STAS domain-containing protein from Gammaproteobacteria bacterium, possibly one domain of it: MSGIDDADCISAMNSQLSEGAVTRAEIVRTGEARYQVSGDLVFATVPALLQKAAPLLAQSRVVTLDLAAVGHCDSAGLALLLEWVATGASVGQRISFLNIPEALVGIARLSNAESLLPTA
Starting nanobody, numbered straight along the chain: QVQLVETGGGLVQAGGSLRLSCAASGNTSSINIMGWFRQAPGKQRELVAAISSGGDTIYADSVKGRFTISRDNTKGSVYLQMNSLKPEDTAVYYCAAFEISRGGSLYAYWGRGTQVTVSS

Predicted structure:
Amino acid sequence: MSGIDDADCISAMNSQLSEGAVTRAEIVRTGEARYQVSGDLVFATVPALLQKAAPLLAQSRVVTLDLAAVGHCDSAGLALLLEWVATGASVGQRISFLNIPEALVGIARLSNAESLLPTA
Amino acid sequence: QVQLVETGGGLVQAGGSLRLSCAASGNTSSINIMGWFRQAPGKQRELVAAISSGGDTIYADSVKGRFTISRDNTKGSVYLQMNSLKPEDTAVYYCAAFEISRGGSLYAYWGRGTQVTVSS
């Protein structure tokens, strides 16, 4: 099995097994270089979302991701944001976020990140 | 600006250990999260581990139980202890530092990377 590692297979299976307990994560384009993310950003949903998002986000050099419709988050949700920034950096893409969920703010608030969050 | 310099990479036998270090310099007072990412040939850069200034940690599933991230809160340096290394851990490892801007963006600073090669 070339090109596919065990982590990808395990992530897909976990997403299927826990789909009934969590809201599937989705990403849709809502405007010029703007996308809405919805559903839960948790261990069960994040891997599939990363795969769905890759071809969509590759279309633009500047991308805004609106998180207002995101439900439950855990540390996988924070990891997702960091992964998107990292992927963008490797290809010269600029990633911005709107409406970062309170759950992710909570994960970050044991640092100075809370004082830096946008207050619009 | 923030500059990051990685050390500690090299060639190691499977089952062995390495400790990566990242020295941060420049204006580090606004850095909220530091972490390690890796990129194997032909693959995207992926999160390995991240740590907030308050000590909260995130690990990729593939390294949980084997790798430990730690941070020197005084200097903003970050370390990655890698135990039980496997050939699939072979990659260039990048140190990263993140700050959240008032506009809601995560800004990332990257080191030049250090090669880790795990032979069977």
């Amino acid at each position: 099995m070339s090109g596919i590692d065990d982590a990808d297979c395990i992530s897909a299976m976990n997403s299927q097994l826990s789909e009934g307990a969590v809201t599937r994560a989705e990403i849709v384009r809502t405007g010029e270089a703007r996308y809405q993310v919805s559903g839960d950003l948790v261990f069960a949903t994040v891997p599939a979302l990363l795969q769905k998002a890759a071809p969509l986000l590759a279309q633009s050099r500047v991308v805004t991701l609106d998180l207002a419709a995101v439900g439950h988050c855990d540390s996988a949700g924070l990891a997702l944001l960091l992964e998107w920034v990292a992927t963008g950096a490797s290809v010269g893409q600029r990633i911005s976020f709107l409406n970062i969920p309170e759950a992710l703010v909570g994960i970050a608030r044991l640092s100075n990140a809370e004082s830096l969050l946008p207050t619009a | 600006q923030v500059q990051l310099v990685e050390t500690g990479g090299g060639l190691v036998q499977a089952g062995g250990s390495l400790r990566l270090s990242c020295a941060a310099s420049g204006n580090t007072s606004s850095i909220n999260i530091m972490g390690w990412f890796r990129q194997a040939p032909g693959k995207q850069r992926e999160l390995v581990a991240a740590i907030s200034s308050g000590g909260d940690t995130i690990y990729a599933d593939s390294v949980k139980g084997r790798f430990t991230i730690s941070r020197d809160n005084t200097k903003g340096s970050v370390y990655l202890q890698m135990n039980s290394l496997k050939p699939e851990d072979t990659a260039v490892y990048y140190c990263a530092a993140f700050e959240i801007s008032r506009g809601g963006s995560l800004y990332a600073y990257w080191g030049r990377g250090t090669q880790v090669t795990v032979s069977s």

Every effect described here rests on how a structure prediction model rates the interface; the structures are modelled too, and nothing has been measured.

## Positions 33 and 101

What does I33V + S101L do to the interaction with the target?

It is predicted to loosen it. Ile33, in CDR1, packs against the target's Leu78, while Ser101, in CDR3, has no lasting contact. The model offers no reliable pose for the new pair. Val is smaller than Ile, so weaker packing on Leu78 is a plausible cause, though Leu101 may share the blame. The starting design remains the running best.

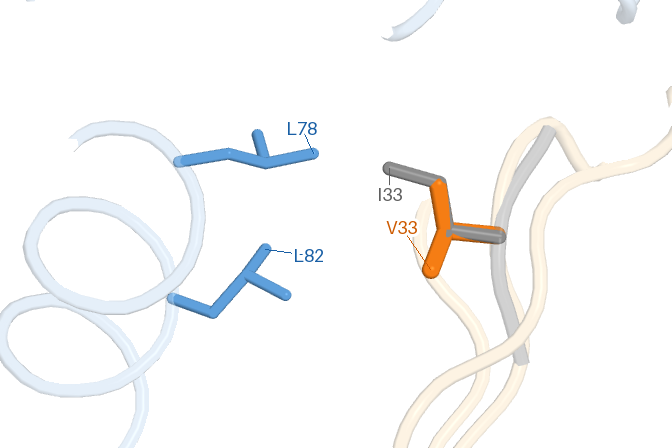
I33V laid onto the earlier pose, near the target's Leu78 and Leu82; old side chain gray, new one orange, target residues blue. Only one of the repeated predictions is pictured each time, with dashes for its possible hydrogen bonds; the text counts only contacts that most of the models share.

## Positions 53 and 58

Is there any binding penalty from S53I + I58S?

Yes, a predicted penalty. Both mutations are in CDR2. Ser53 only brushes the target's Ser111, whereas Ile58 packs on its Leu78. No trustworthy pose exists for the new design, but Ser58 is small and polar, which probably suits greasy Leu78 less well than Ile. The running best is unchanged.

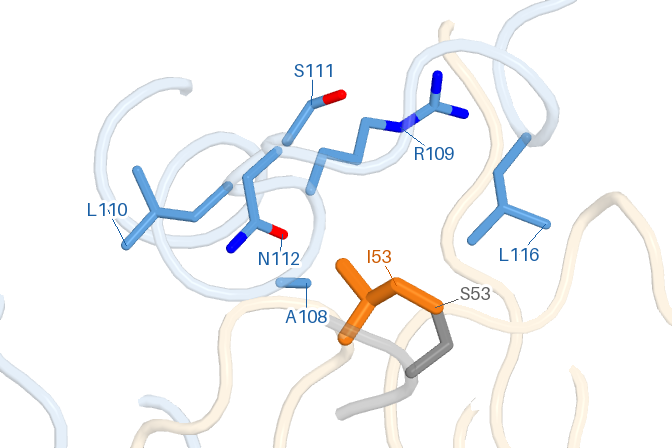
S53I near the target's Ala108, Arg109, Leu110, Ser111, Asn112 and Leu116.

## Positions 101 and 103

Does S101R + G103M leave binding unchanged?

No, predicted binding goes down. Ser101 and Gly103 both sit in CDR3, and neither holds a steady contact with the target. The new design's pose is too uncertain to read, so the contacts give no explanation. Both positions go back to their original residues.

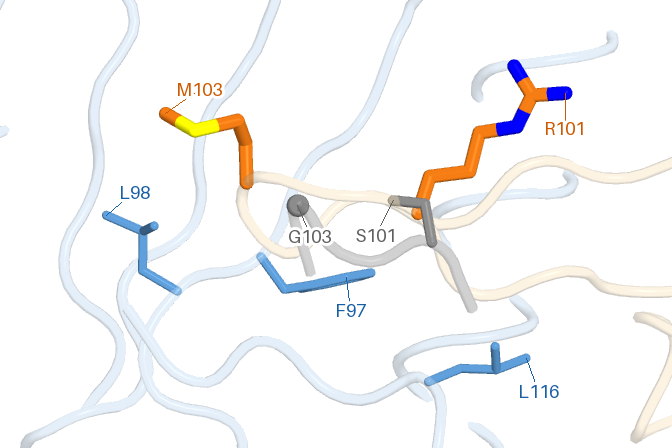
S101R and G103M laid onto the earlier pose, near the target's Phe97, Leu98 and Leu116.

## Positions 32 and 104

Does N32D + G104R give this binder better affinity for the target than the running best has?

Yes, better predicted affinity. In CDR1, Asn32 has no steady contact; Asp32 packs on the target's Ala108 and Arg109 and forms a salt bridge with Arg109. In CDR3, Gly104 grazes the target's Phe97 and Ile100; Arg104 packs on Asn99 and Ile100, pairs backbone to backbone with Ile100, and forms a salt bridge with Glu102. The binder's Ile100 also gains packing on Val105 and a backbone H-bond to Arg109, and its Ile58 gains packing on Ala79. Matching opposite charges probably helps, though the two mutations are not separated. Both are carried forward.

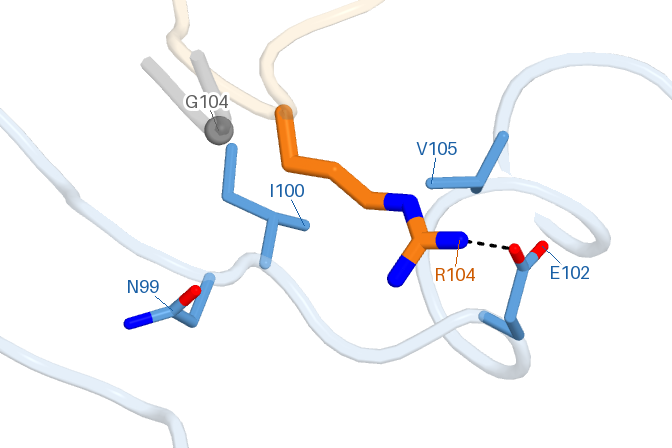
G104R, with the old binder laid onto the new pose, near the target's Asn99, Ile100, Glu102 and Val105.

## Positions 53 and 56

What does S53V + D56L do to the interaction with the target?

It is predicted to loosen it greatly. These CDR2 residues touch the target only lightly: Ser53 at Ala108 and Arg109, Asp56 at Ile107, Leu110 and Asn112. With no dependable pose for the new design, and so little contact beforehand, the size of the drop goes unexplained. The running best keeps Ser53 and Asp56.

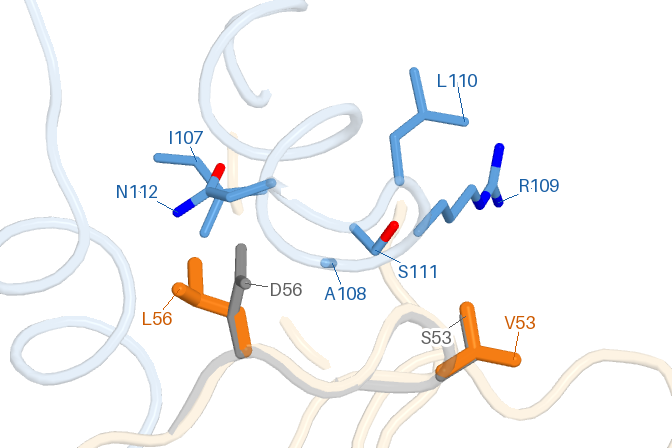
S53V and D56L laid onto the earlier pose, near the target's Ile107, Ala108, Arg109, Leu110, Ser111 and Asn112.

## Positions 52, 56 and 107

Is there any binding penalty from S52T + D56L + Y107S?

None; the prediction is a large bonus. In CDR2, Thr52 packs on the target's Ala108 just as Ser52 does. Asp56 has light contacts with Ile107, Leu110 and Asn112; Leu56 has them with Ser75, Ile107 and Asn112. Position 107, in CDR3, has no steady contact before or after. Nearby, the Ser53 side chain gains an H-bond to the backbone of Ala108, but Ile58 loses its packing on Ala79, and Ser105 loses a side-chain H-bond to the backbone of Phe97. Such modest changes do not account for so large a gain. All three mutations join the running best.

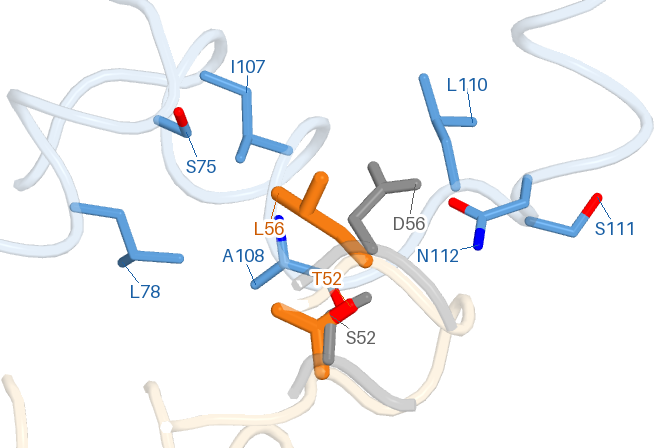
S52T and D56L near the target's Ser75, Leu78, Ile107, Ala108, Leu110, Ser111 and Asn112.

## Positions 52 and 104

Does T52F + R104H leave binding unchanged?

No, predicted binding goes down, and by a lot. Thr52 packs on the target's Ala108; Phe52 packs on Leu78 and Ile107 instead. His104 still packs on Asn99 and Ile100 and still H-bonds to the backbone of Ile100, but it loses the backbone pairing with Asn99, and an H-bond to Glu102 replaces Arg104's salt bridge. The whole binder shifts, and Ile58 loses Leu78. Phe is far bulkier than Thr, which may drive the shift. Thr52 and Arg104 stay.

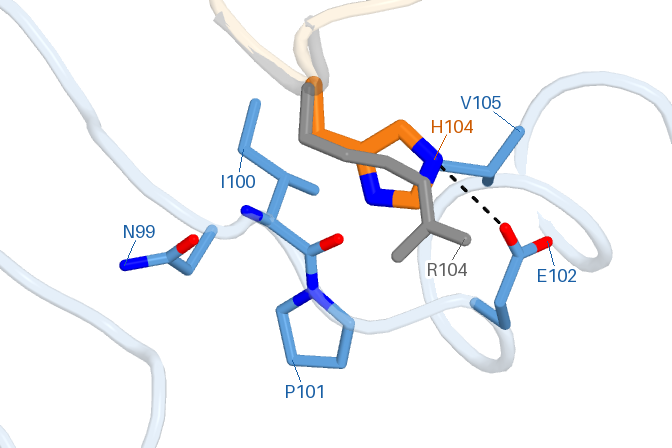
R104H near the target's Asn99, Ile100, Pro101, Glu102 and Val105.

## Positions 50 and 53

Does A50V + S53V give this binder better affinity for the target than the running best has?

Yes, better predicted affinity. Both residues are in CDR2. Ala50 merely grazes the target's Leu82, while Val50 packs on it. Ser53 H-bonds to Ala108 through both backbone and side chain; Val53 gives those bonds up and packs on Arg109. The larger, greasy Val50 probably suits Leu82, but the gain belongs to the pair. S53V does poorly earlier alongside D56L, yet here it joins a design that already has Leu56, so its effect depends on its surroundings. Both mutations are kept.

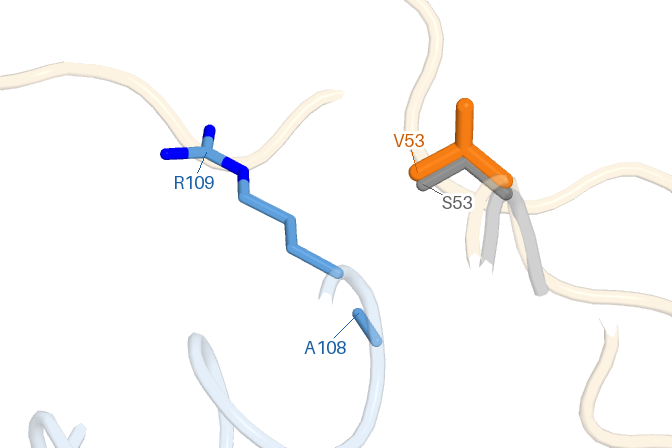
S53V near the target's Ala108 and Arg109.

## Positions 54 and 104

What does G54Q + R104L do to the interaction with the target?

It is predicted to loosen it greatly. Gly54, in CDR2, pairs backbone to backbone with the target's Ala108. Gln54 loses that pairing, although it packs on Arg109, Leu110 and Ser111 and its side chain H-bonds to the backbone of Arg109. Leu104 still packs on Asn99 and Ile100 but pairs only with Ile100, not Asn99. Elsewhere, Leu47 loses Glu83 and Thr52 loses its H-bond to the backbone of Ala108, while Ile58 gains Ala79. Gly has no side chain, so the added bulk at 54 may be what disturbs the pairing. The running best stands.

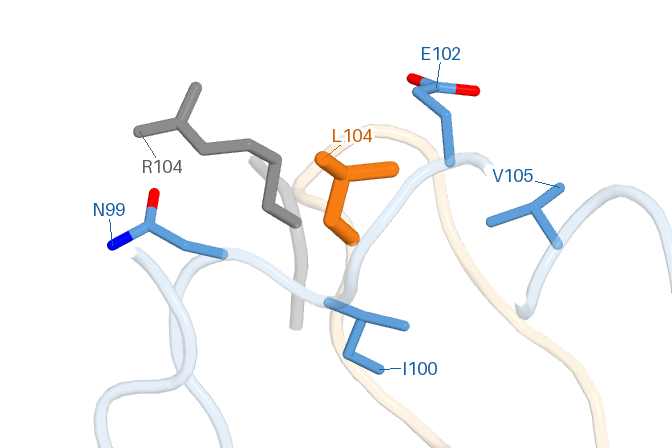
R104L near the target's Asn99, Ile100, Glu102 and Val105.

## Positions 32, 100 and 106

Is there any binding penalty from D32N + I100T + L106V?

Yes, a large predicted penalty. Asp32 holds a salt bridge with the target's Arg109. In CDR3, Ile100 packs on Val105 and makes a backbone H-bond to Arg109, and Leu106 packs on Phe97. The new design has no pose worth reading. Asn is neutral and cannot keep the salt bridge, a likely part of the loss, but three mutations arrive together. None is adopted.

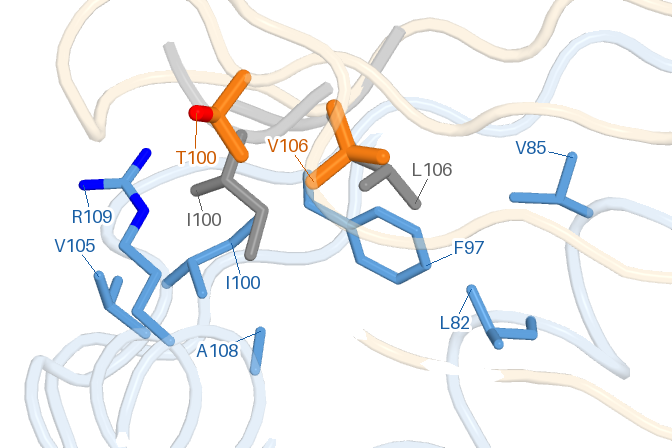
I100T and L106V laid onto the earlier pose, near the target's Leu82, Val85, Phe97, Ile100, Val105, Ala108 and Arg109.

## Positions 100 and 104

Does I100W + R104Q leave binding unchanged?

No, predicted binding goes down sharply. The binder's Ile100 packs on the target's Val105 and H-bonds through its backbone to Arg109; Arg104 pairs with and packs on Asn99 and Ile100. What replaces these contacts is unclear, because the modelled pose is unreliable. Trp is much larger than Ile and may not fit the same space. The running best retains Ile100 and Arg104.

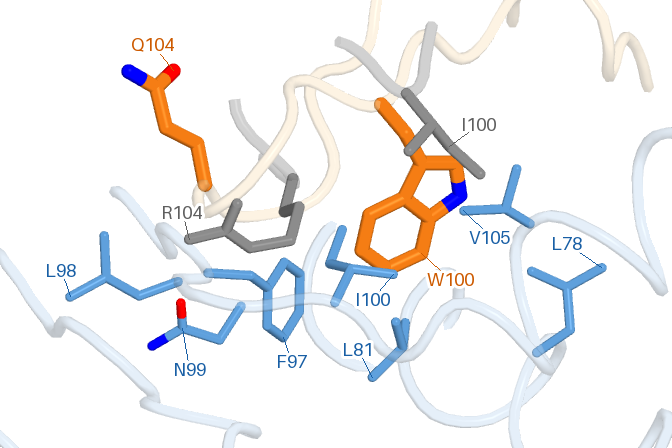
I100W and R104Q laid onto the earlier pose, near the target's Leu78, Leu81, Phe97, Leu98, Asn99, Ile100 and Val105.

## Positions 104 and 105

Does R104S + S105K give this binder better affinity for the target than the running best has?

No, poorer predicted affinity. Arg104's packing and backbone pairing with the target's Asn99 and Ile100 shrink to light touches by Ser104 on Phe97, Leu98, Asn99 and Ile100. Position 105 lightly touches Phe97 and Ile100 either way. Arg45, in the framework, gains a backbone H-bond to Ser90, while Leu47 loses Glu83. Ser is much shorter than Arg, which may explain the weaker hold. Neither mutation is kept.

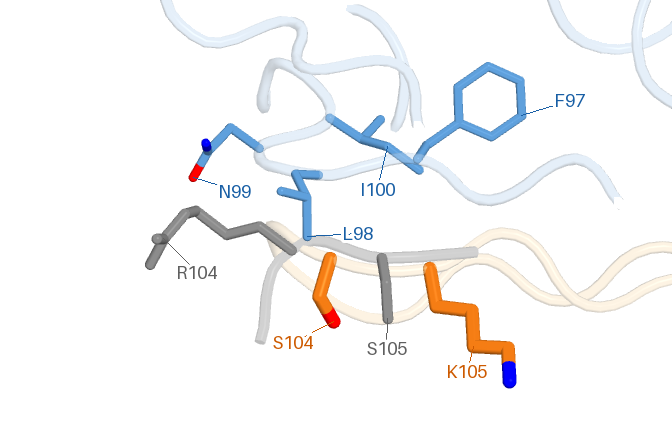
R104S and S105K near the target's Phe97, Leu98, Asn99 and Ile100.

## Positions 32 and 98

What does D32E + F98L do to the interaction with the target?

It is predicted to loosen it greatly. Glu32 keeps the salt bridge with the target's Arg109 and also packs on it. In CDR3, Leu98 still packs on Leu82, as Phe98 does. The visible losses lie elsewhere: Leu47's packing on Glu83 and Ile100's backbone H-bond to Arg109. Leu lacks Phe's aromatic ring, a possible cause that this pair cannot isolate. Asp32 and Phe98 remain.

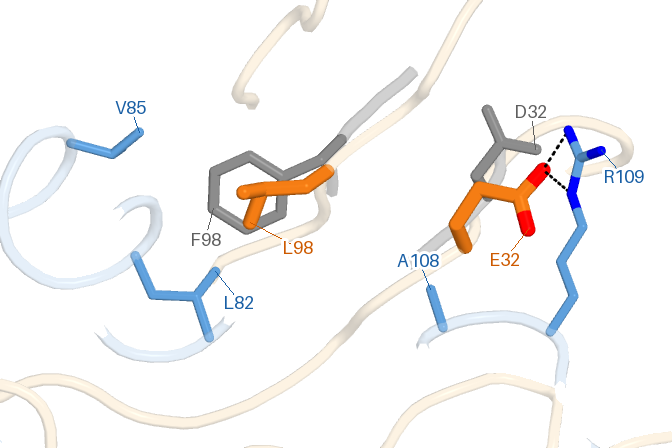
D32E and F98L near the target's Leu82, Val85, Ala108 and Arg109.

## Positions 32 and 104, to Tyr

Is there any binding penalty from D32Y + R104Y?

Yes, a large predicted penalty. Asp32 gives up its salt bridge with the target's Arg109, since Tyr carries no matching charge. Arg104's packing and backbone pairing with Asn99 and Ile100 are also put at risk, but the new pose is too doubtful to show what survives. Losing the charge is a reasonable suspect, not a proven one. The running best is untouched.

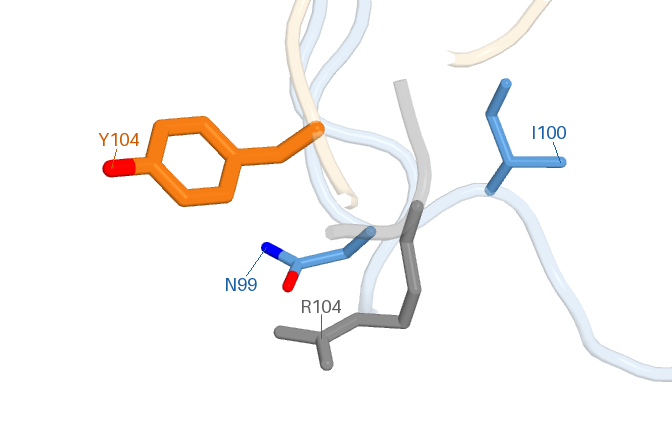
R104Y laid onto the earlier pose, near the target's Asn99 and Ile100.

## Positions 54, 104 and 108

Does G54D + R104F + A108E leave binding unchanged?

No, predicted binding drops a long way. Asp54 swaps Gly54's backbone pairing with the target's Ala108 for packing on Leu110 and Ser111 and a side-chain H-bond to the backbone of Ser111. Phe104 pairs only with Ile100, and packs on Ile100, Glu102 and Val105. In CDR3, the binder's Ala108 grazes Val85, whereas Glu108 packs on it. Thr52 loses its H-bond to the backbone of Ala108, and Val53 its packing on Arg109. A charged Glu against greasy Val85 is probably a poor match. All three mutations are dropped.

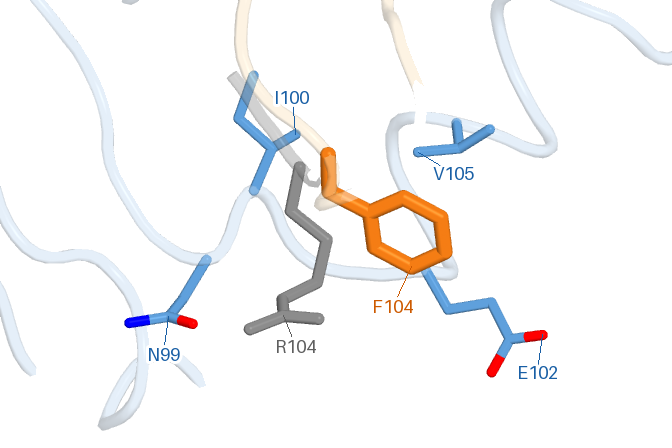
R104F near the target's Asn99, Ile100, Glu102 and Val105.

## Positions 32 and 100

Does D32S + I100L give this binder better affinity for the target than the running best has?

No, poorer predicted affinity. Ser32 only skims the target's Ala108, and the salt bridge with Arg109 is gone. The binder's Leu100 packs on the target's Ile100 and Val105 but loses the backbone H-bond to Arg109. Arg104 also loses its backbone pairing with Ile100, while Leu106 gains Leu81. Ser has no charge to offer Arg109, a likely contributor. The running best holds.

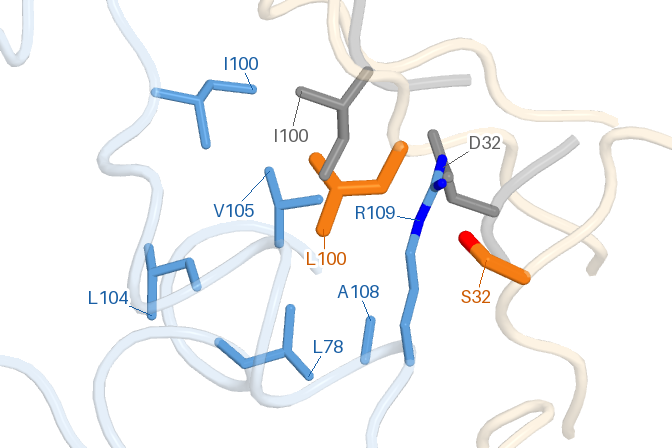
D32S and I100L near the target's Leu78, Ile100, Leu104, Val105, Ala108 and Arg109.

## Positions 33, 98 and 105

What does I33L + F98Q + S105G do to the interaction with the target?

It is predicted to loosen it greatly. Ile33 now packs on the target's Leu78, Leu82 and Ala108, and Phe98 packs on Leu82; Ser105 just touches Phe97 and Ile100. No new contacts can be read with confidence. Polar Gln98 is probably a poor partner for Leu82, but the three mutations are not told apart. The original residues stay.

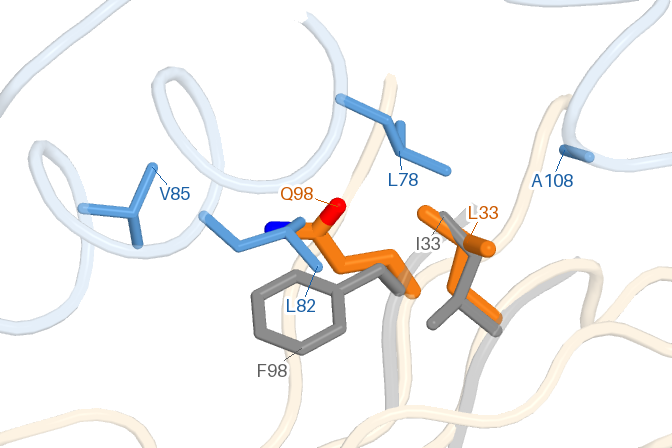
I33L and F98Q laid onto the earlier pose, near the target's Leu78, Leu82, Val85 and Ala108.

## Positions 104 and 105, to Phe

Is there any binding penalty from R104F + S105F?

Yes, a large predicted penalty. Arg104 packs on and pairs with the target's Asn99 and Ile100, beside Ser105's light contacts with Phe97 and Ile100. The modelled pose of the new design cannot be relied on. Two neighbouring bulky rings may be hard to accommodate here. Neither is carried forward.

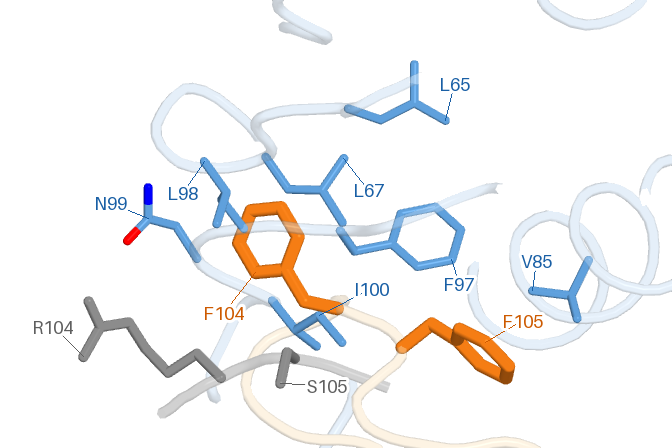
R104F and S105F laid onto the earlier pose, near the target's Leu65, Leu67, Val85, Phe97, Leu98, Asn99 and Ile100.

## The overall best

Which design finishes ahead?

The one carrying N32D + A50V + S52T + S53V + D56L + G104R + Y107S, predicted to bind far better than the starting nanobody: QVQLVETGGGLVQAGGSLRLSCAASGNTSSIDIMGWFRQAPGKQRELVAVITVGGLTIYADSVKGRFTISRDNTKGSVYLQMNSLKPEDTAVYYCAAFEISRGRSLSAYWGRGTQVTVSS

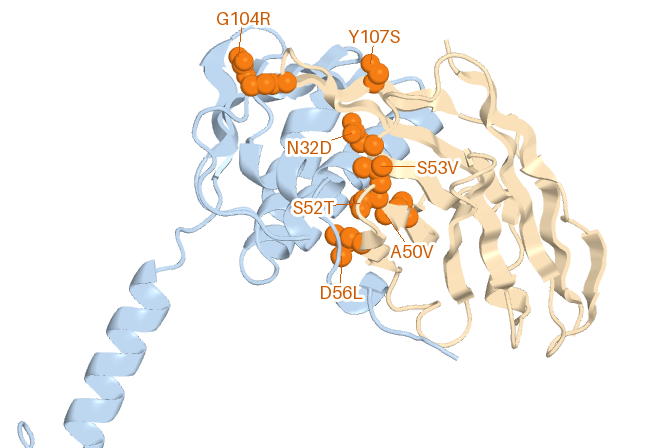
The whole final complex, target pale blue and binder pale orange, with side chains that differ from the start as orange spheres.

## What does this target want from a binder?

The predictions favor a greasy core edged with charge. At the core, Ile33, Val50 and Phe98 pack on the target's Leu82, with framework Phe37 and Leu47 alongside. Val or Leu at 33, and Leu or Gln at 98, all appear in weaker designs, though always with other mutations. Ile58 also seems best left greasy.

At the edge, Asp32 faces the target's Arg109. Asn, Ser and Tyr lose or risk that salt bridge, and even Glu, which keeps it, sits in a weaker design. Arg104 works along Asn99 and Ile100; His, Leu, Gln, Ser, Tyr and Phe all come with losses there, never tested alone. Ile100 belongs against Val105, where Thr, Trp and Leu fare worse in company.

In CDR2, the predictions favor a small Thr52 and a bare Gly54 beside Ala108; Phe at 52, and Gln or Asp at 54, appear only in much weaker designs. Val53 and Leu56 are welcome in the final setting, but not in an earlier one, so context counts.

What to avoid, then, is polar residues in the greasy core, bulk where CDR2 runs close to the target, and the loss of charge at 32 or 104. Quiet positions deserve care too: changing 101 and 103 together costs predicted binding without any contact to explain it. Whether any of these designs truly binds remains unknown.